# Mutating a nanobody against DNA polymerase V

The target is DNA polymerase V from Prevotellaceae.

Target sequence: MQIIQGNFTKRLKLPIAEGLKAGFPSPADGYMHETLDFNHDLIRNPEATFYGKVAGDSMVEAGICSGDIAVIDRSIEPRHGDVVVGYINEEFTIKYLDLSHRDEGYIELRPANPNFQPIRIDENDAFEVWGVVVWTIKNWRRY

Starting nanobody (both chains numbered sequentially): DVQLQASGGGSVQAGGSLRLSCVASQNIRQVIWMGWYRQVPGSQRERVALIILRTIIYAGSVEGRFTISRDNAKNSIYLQMNNLKPEDSAVYYCRANGRGIYWGQGTQVTVSS

Here is the predicted structure of the unmutated complex.
């Protein structure tokens, strides 16, 4: 997984269409009064936020596919059920964080793909939650 | 490459209290797994108290007497030890799991009868 420091300082306000609906056309002029600036409105902690290029298929059932861009915030305290970038076995991996066994002295990194096995982590494992995935960006049109 | 510096050990009489501190060289906010361990010469290190994120686990022999805590702003974890017994005499080590398993140097606790 390739990780790149994000630069979120530039302002770019783009119109947002509110309530796009499958099936029925909506009046487009009613939606163009508001703007969204990704860096300003969606990135909570720019100095701790990174891009990661997803490699592999362990999270396909979560809608995270190889070639997607993960937006990763290192300032967020991880919670049970978060999608995280974990460091274990000298590798970065993207998985669900399963904290449900903390009282038993272990945690798990769980795939969203039945062809992959959960990774069990106990007190004898070197392990870090490197960051929490807050957004994914899927490119539907290759350049 | 987290370096841990443990301090706060010393000698006390039974029933006394000590507070151990462990300061990390780097930000510990992303560290899920931290704890205190102790070792008597000739024995293996044993777990005393463990923090897994916000969950705390104590060894049965110290439960109710010891309290582990963390302060991410100070990159520190602490062990408050109350009602100390001679059996608590040991070298106490702090530990953090990150990209590796990191140990402090240890601090001697001696409890006299």
């Amino acid at each position: 997984m390739q990780i790149i420091q994000g630069n979120f300082t530039k302002r770019l306000k783009l119109p947002i269409a509110e309530g796009l609906k499958a099936g029925f056309p909506s009046p487009a002029d009613g939606y163009m009064h508001e703007t969204l600036d990704f860096n300003h409105d969606l990135i909570r902690n720019p100095e701790a936020t990174f891009y990661g290029k997803v490699a592999g298929d362990s999270m396909v059932e979560a809608g995270i596919c190889s070639g997607d861009i993960a937006v990763i915030d290192r300032s967020i305290e991880p919670r049970h059920g978060d999608v995280v970038v974990g460091y274990i076995n000298e590798e970065f991996t993207i998985k669900y964080l399963d904290l449900s066994h903390r009282d038993e002295g272990y945690i798990e990194l769980r795939p969203a793909n039945p062809n992959f096995q959960p990774i069990r982590i106990d007190e004898n494992d070197a392990f870090e939650v490197w960051g929490v995935v807050v957004w994914t960006i899927k490119n539907w049109r290759r350049y | 490459d987290v370096q841990l510096q443990a301090s706060g050990g010393g000698s006390v009489q039974a029933g006394g209290s000590l507070r151990l501190s462990c300061v990390a060289s780097q930000n510990i906010r992303q560290v899920i797994w931290m704890g205190w361990y102790r070792q008597v010469p000739g024995s293996q290190r044993e777990r005393v108290a463990l923090i897994i994120l916000r969950t705390i686990i104590y060894a049965g022999s110290v439960e109710g007497r010891f309290t582990i805590s963390r302060d991410n702003a100070k990159n520190s974890i602490y062990l408050q030890m109350n009602n100390l017994k001679p059996e608590d005499s040991a070298v106490y080590y702090c530990r953090a799991n990150g990209r590796g398993i990191y140990w402090g140097q240890g601090t001697q606790v001696t409890v006299s009868s």

All structures and binding outcomes here are computed predictions, not measured in any assay.

## Isoleucine 32 to arginine, leucine 50 to threonine, arginines 54 and 95 to tyrosine

Q: Would you expect these mutations to destabilise the starting binder–target complex?

A: Yes, it is likely destabilised. In the binder's CDR1, Arg32 loses isoleucine's packing on target Phe127 and Val129, while CDR2's Thr50 makes no steady contact. Tyr54 (CDR2) and Tyr95 (CDR3) still touch target Glu77 and Glu123 respectively, but neutral rings cannot keep arginine's salt bridges, a plausible cost.

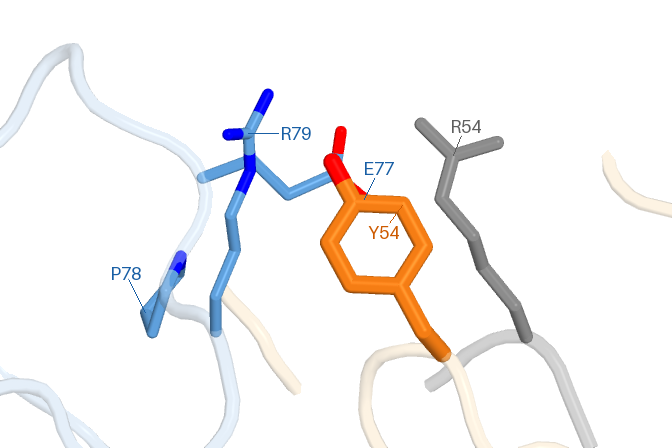
Arginine 54 to tyrosine near target Glu77, Pro78 and Arg79, with the old side chain gray, the new one orange and target residues blue. In every panel, a dashed line is a polar contact in that particular model; some don't hold up in repeat predictions, and the text doesn't count them.

## Tryptophan 33 to arginine, arginine 54 to lysine, asparagine 97 to arginine

Q: Does this candidate hold onto the target as well as the starting design?

A: No, it is predicted to hold on far less well. No reliable pose emerges, so only the old contacts offer clues. Binder Trp33 covers a patch including target Ile107 and Ile121, probably a poor home for a charge, and Asn97 hydrogen-bonds to target backbone, where arginine may be too long.

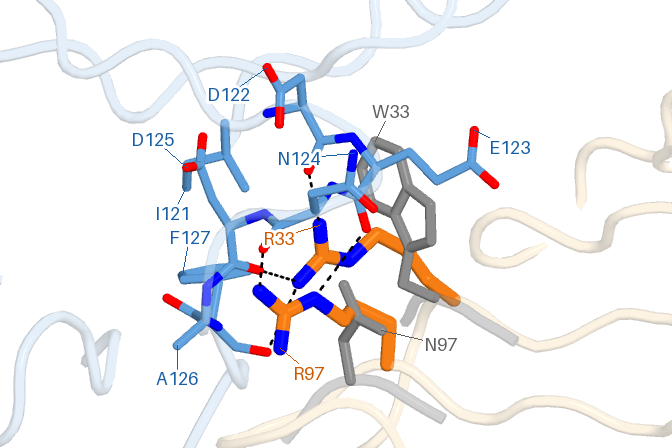
Tryptophan 33 to arginine and asparagine 97 to arginine beside target Ile121 through Phe127.

## Threonine 55 to valine, arginine 95 to phenylalanine

Q: Does this candidate gain or lose affinity for the target?

A: It loses much of its predicted affinity. Its placement is uncertain, but valine lacks the hydroxyl with which binder Thr55 can hydrogen-bond to target Arg102, and phenylalanine cannot replace Arg95's salt bridge to target Glu123.

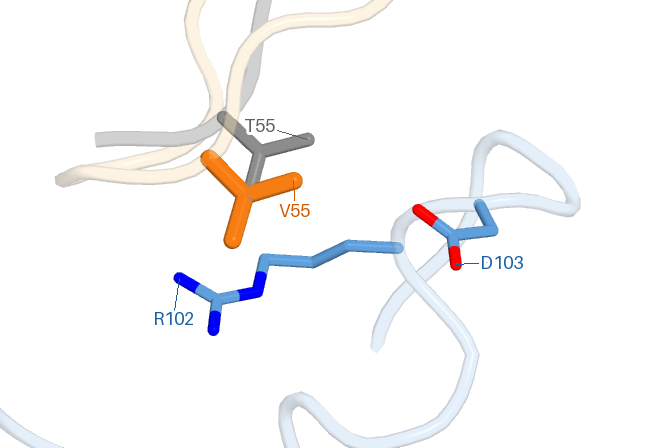
Threonine 55 to valine near target Arg102 and Asp103.

## Leucine 50 to valine, isoleucine 52 to tryptophan, isoleucine 57 to leucine

Q: Would these mutations leave the binder binding any differently from the running best, still the starting design?

A: Yes, more weakly, by prediction. The bulky Trp52 in CDR2 reaches target Tyr106 and Ile107, but binder Trp33 loses both, along with target Ile121. The two rings may compete for one patch. Binder positions 50 and 57 remain marginal.

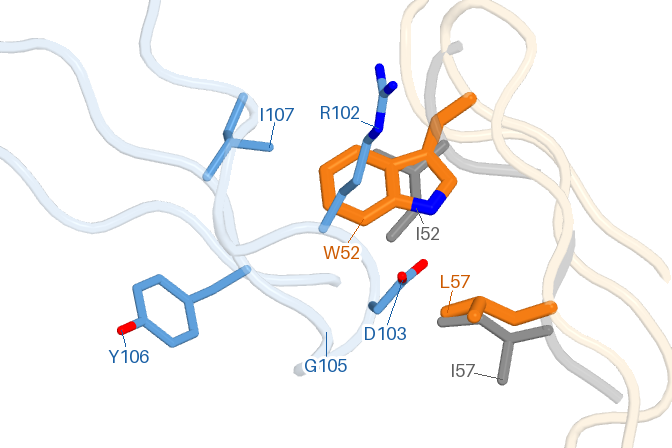
Isoleucine 52 to tryptophan and isoleucine 57 to leucine near target Arg102, Asp103, Tyr106 and Ile107.

## Leucine 53 to isoleucine, arginine 99 to tryptophan

Q: Does this candidate bind less well than the running best?

A: Yes, its predicted binding is far weaker. The model cannot place it confidently. Tryptophan forfeits the salt bridge from binder Arg99, in CDR3, to target Glu128, though reshaping Leu53 against target Glu77 could also matter.

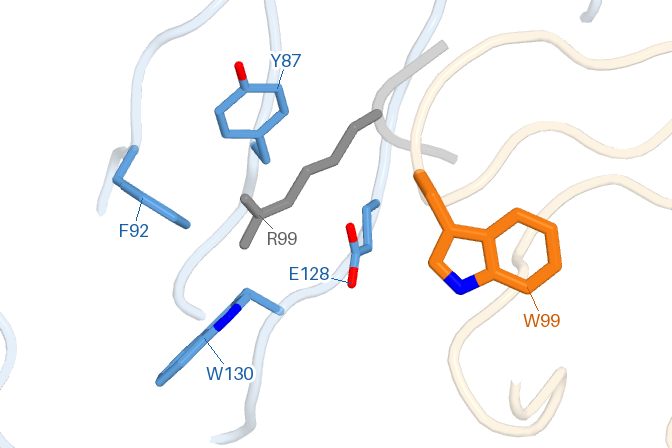
Arginine 99 to tryptophan, laid onto the earlier design's pose, near target Tyr87, Phe92, Glu128 and Trp130.

## Tryptophan 33 to phenylalanine, isoleucine 57 to leucine

Q: Would you expect this pair to destabilise the complex?

A: No, it is likely stabilised greatly, and this candidate becomes the running best. Binder Phe33 gives up target Gly105 and Tyr106 but keeps Ile107, Ile121, Asp122 and Glu123. Binder Leu57 now packs on target Asp103, and Leu50 on target Glu123. A smaller ring may let the surfaces settle together, although neither mutation is tested alone.

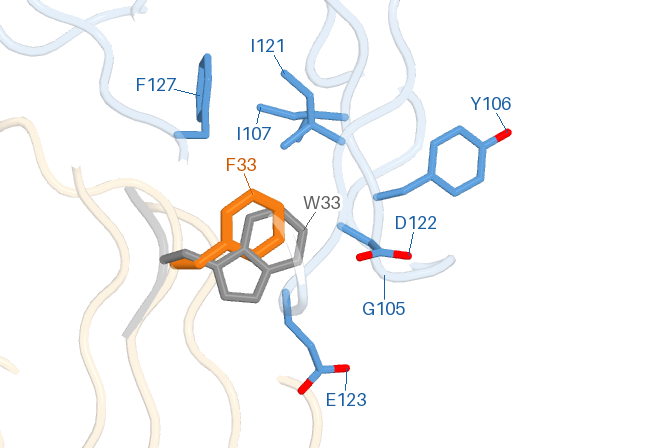
Tryptophan 33 to phenylalanine among target Ile107, Ile121, Asp122 and Glu123.

## Phenylalanine 33 to tryptophan, isoleucine 101 to lysine

Q: Does this candidate hold on as well as the running best?

A: No, its modelled hold is much weaker. Binder Trp33 misses target Ile107 and Ile121, and framework Tyr37 loses its hydrogen bond to target Glu123. At the end of CDR3, Lys101 trades target Asn124 and Asp125 for Ala126. Either change could be responsible.

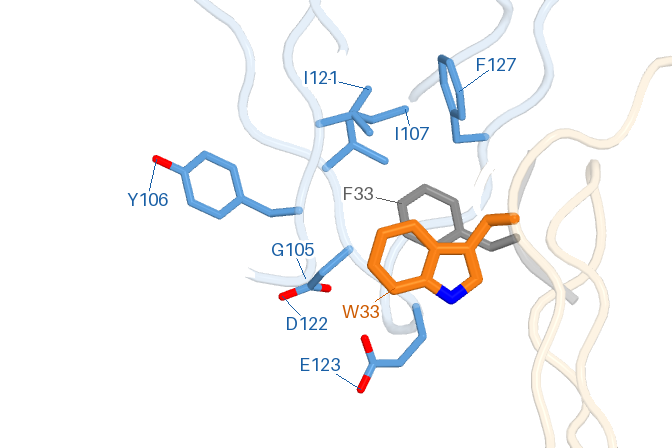
Phenylalanine 33 to tryptophan near target Gly105, Tyr106, Ile107 and Ile121.

## Leucine 50 to histidine, leucine 53 to phenylalanine, leucine 57 to glutamine, isoleucine 101 to methionine

Q: Is affinity gained or lost here?

A: Predicted affinity falls sharply. Yet binder His50 hydrogen-bonds to target Glu123, Gln57 bonds to the backbone of target Asp103, and Phe53 packs on target Leu99 and Arg102. Binder Met101 loses target Asp125, but the contacts do not explain so large a drop.

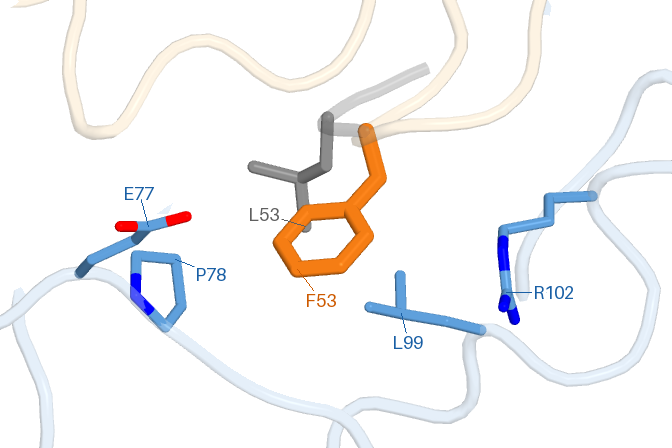
Leucine 53 to phenylalanine near target Glu77, Pro78, Leu99 and Arg102.

## Asparagine 97 to methionine, glycine 98 to isoleucine, isoleucine 101 to tryptophan

Q: Would these CDR3 mutations change binding relative to the running best?

A: Yes, binding is expected to be far weaker. Binder Met97 cannot make asparagine's hydrogen bonds to the backbone of target Glu123 and Asp125. Ile98 loses glycine's backbone pairing with target Phe127, and Trp101 finds no steady partner. Greasy bulk seems a poor substitute for these bonds.

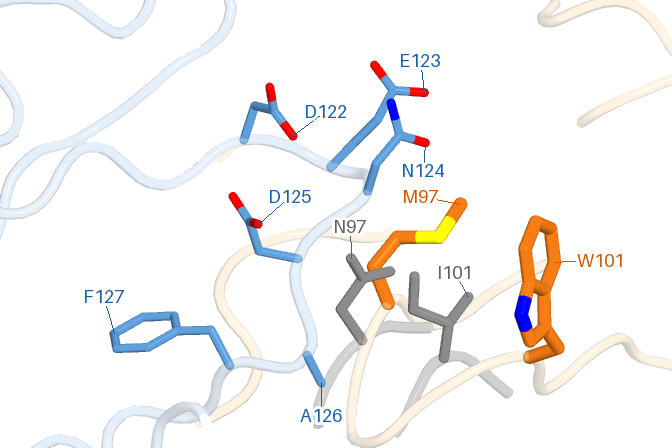
Asparagine 97 to methionine and isoleucine 101 to tryptophan along target Asp122 through Phe127.

## Isoleucine 52 to valine, leucine 57 to threonine

Q: Does this candidate bind less well than the running best?

A: Yes, far less well in the model. Binder Val52 keeps target Arg102 and Gly105, while Thr57 only grazes target Asp103. Shorter side chains may pack more loosely, but the contacts change little for such a loss.

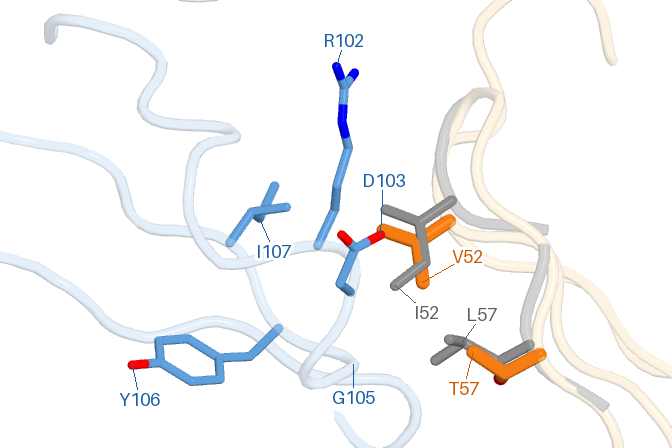
Isoleucine 52 to valine and leucine 57 to threonine near target Arg102, Asp103 and Gly105.

## Asparagine 97 to glycine, arginine 99 to tyrosine, glycine 100 to leucine

Q: Would you expect these mutations to destabilise the complex?

A: Yes, probably severely. Binder Gly97 has no side chain to bond with the target's backbone, and Tyr99 loses both the salt bridge to target Glu128 and the packing on target Tyr87. Leu100 adds no steady contact. New hydrogen bonds from binder Gln30 and Arg95 apparently fail to compensate.

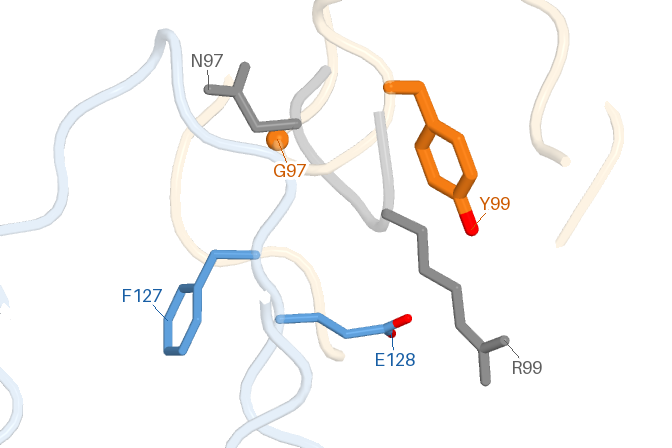
Arginine 99 to tyrosine and asparagine 97 to glycine near target Phe127 and Glu128, with the old binder laid onto the new pose.

## Glutamine 30 to leucine, asparagine 97 to glutamine, glycine 100 to arginine

Q: Does this candidate hold on as well as the running best?

A: Yes, it is predicted to hold on even better, and becomes the running best. In CDR1, Leu30 exchanges a hydrogen bond to the backbone of target Arg74 for packing on Arg74, Pro78 and Val129, a largely nonpolar surface suited to leucine. Binder Gln97 remains a donor, bonding to the backbone of target Asp122 and Asp125, and packs on Phe127. Binder Arg100 only brushes target Ala126, while Arg29 gains a hold on target Ser75 and Ile76. No single mutation can be credited.

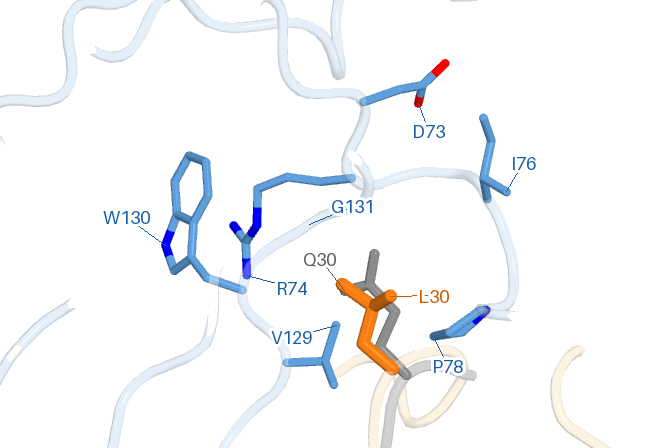
Glutamine 30 to leucine near target Arg74, Pro78 and Val129.

## Leucine 30 to serine, isoleucine 101 to threonine

Q: Does this candidate gain or lose affinity?

A: It loses heavily in predicted affinity. Binder Ser30 leaves target Arg74, Pro78 and Val129 to hydrogen-bond with Glu128, and neighbouring Arg29 lets go of target Ser75 and Ile76. Binder Thr101 slips off target Asn124. Small polar side chains seem unable to replace the packing.

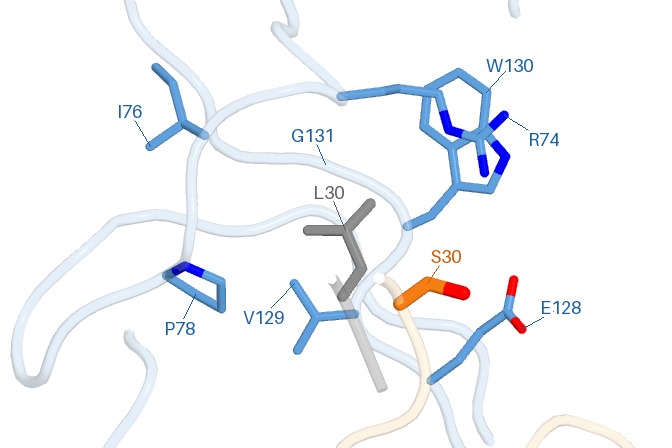
Leucine 30 to serine near target Arg74, Pro78, Glu128 and Val129.

## Leucine 50 to isoleucine, isoleucine 52 to glutamate, isoleucine 101 to tyrosine

Q: Would this candidate bind any differently from the running best?

A: Yes, much more weakly, by prediction. No dependable pose is found. Glutamate might seem a partner for target Arg102, but it puts charge where binder Ile52 packs against that residue and Gly105. The other mutations could disturb packing on target Glu123 and Asn124.

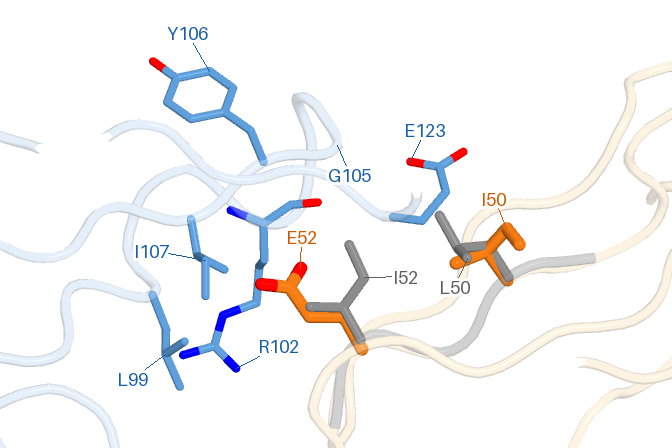
Isoleucine 52 to glutamate and leucine 50 to isoleucine near target Arg102, Gly105 and Glu123.

## Isoleucine 52 to glycine, leucine 53 to tyrosine, arginine 54 to tyrosine, glutamine 97 to leucine

Q: Does this candidate bind less well than the running best?

A: Yes, computed binding is far poorer. The pose is unresolved, and several causes are possible: the binder loses Ile52's side chain, Arg54's charge opposite target Glu77, and the Gln97 amide that bonds to target backbone.

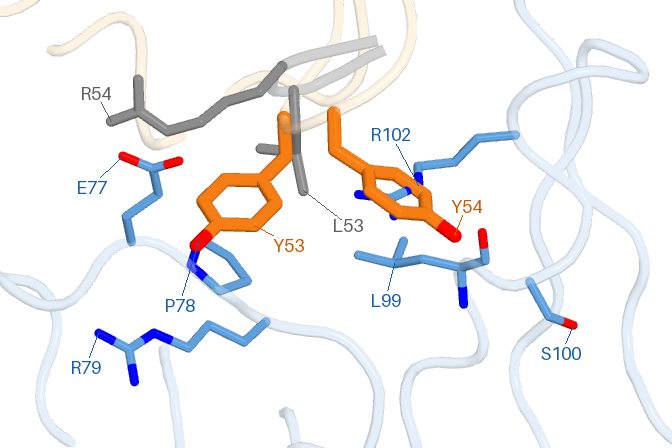
Leucine 53 to tyrosine and arginine 54 to tyrosine, laid onto the earlier design's pose, near target Glu77, Pro78 and Leu99.

## Phenylalanine 33 to tryptophan, glycine 98 to leucine

Q: Would you expect this pair to destabilise the complex?

A: Yes, it is likely much less stable. Binder Leu98 keeps the backbone bond to target Phe127 and adds packing on Glu128. Binder Trp33 again misses target Ile107 and Ile121, which suggests phenylalanine fits better, though leucine's added bulk may share the blame.

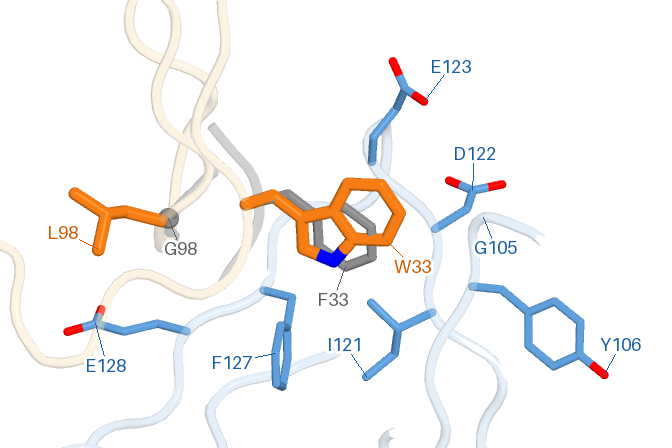
Phenylalanine 33 to tryptophan and glycine 98 to leucine near target Ile121, Glu123, Phe127 and Glu128.

## Isoleucine 32 to leucine, phenylalanine 33 to threonine, arginine 54 to lysine, arginine 95 to phenylalanine

Q: Does this candidate hold on as well as the running best?

A: No, its predicted hold is far weaker. It has no trustworthy pose. Threonine is probably too small to cover the patch under binder Phe33, and removing Arg95 sacrifices bonds to target Glu123 and Asn124. The two conservative mutations cannot be judged separately.

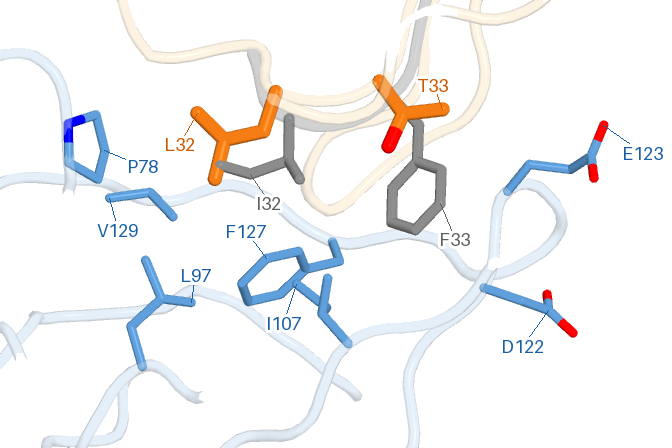
Phenylalanine 33 to threonine and isoleucine 32 to leucine, laid onto the earlier design's pose, near target Pro78, Ile107 and Val129.

## Arginine 29 to leucine, valine 31 to isoleucine, leucine 53 to serine, isoleucine 101 to leucine

Q: Is affinity gained or lost with these mutations?

A: Predicted affinity rises, making this candidate the running best. Binder Leu29 packs on target Ser75, Ile76 and Glu77 without arginine's hydrogen bond. Ile31 has no steady contact, Ser53 largely withdraws from the target, and Leu101 keeps target Asn124. Binder Ile32 newly reaches target Pro78, but the contacts do not clearly explain the gain.

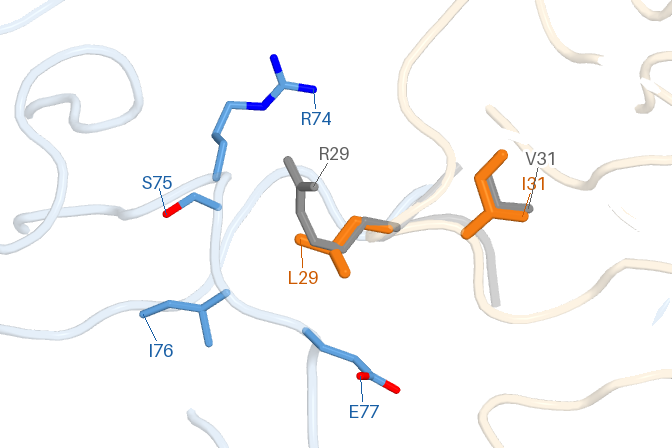
Arginine 29 to leucine and valine 31 to isoleucine near target Arg74 through Glu77.

## What this target wants from a binder

That last candidate is the best overall, with a confidently modelled interface and far better predicted binding than the start.

Final sequence: DVQLQASGGGSVQAGGSLRLSCVASQNILLIIFMGWYRQVPGSQRERVALIISRTILYAGSVEGRFTISRDNAKNSIYLQMNNLKPEDSAVYYCRAQGRRLYWGQGTQVTVSS

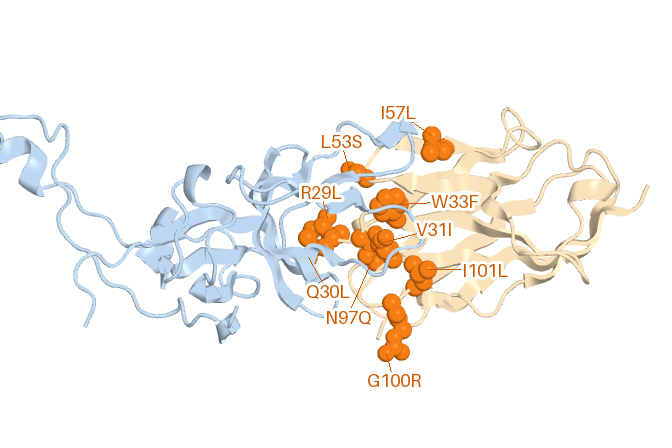
The final complex, with the target pale blue, the binder pale orange and side chains that differ from the start as orange spheres.

Because mutations come in groups, single-position preferences are inferences. In CDR1, the predictions favor nonpolar packing: Leu29 along target Ser75 to Glu77, Leu30 and Ile32 over target Pro78 and Val129, and Phe33 on target Ile107 and Ile121. Medium aliphatic side chains also suit binder positions 50, 52, 57 and 101.

They favor arginines facing the target's glutamates: binder Arg54 at Glu77, Arg99 at Glu128, and both Arg95 and framework Arg47 at Glu123, which binder Tyr37 also hydrogen-bonds. The binder should keep Thr55 for target Arg102, an amide at 97 for the target's backbone, and Gly98 paired with target Phe127.

The predictions disfavor replacing Arg54, Arg95 or Arg99 with aromatics, putting charge at binder positions 32, 33 or 52, crowding in tryptophan, and shrinking the side chains at 30, 33 or 52.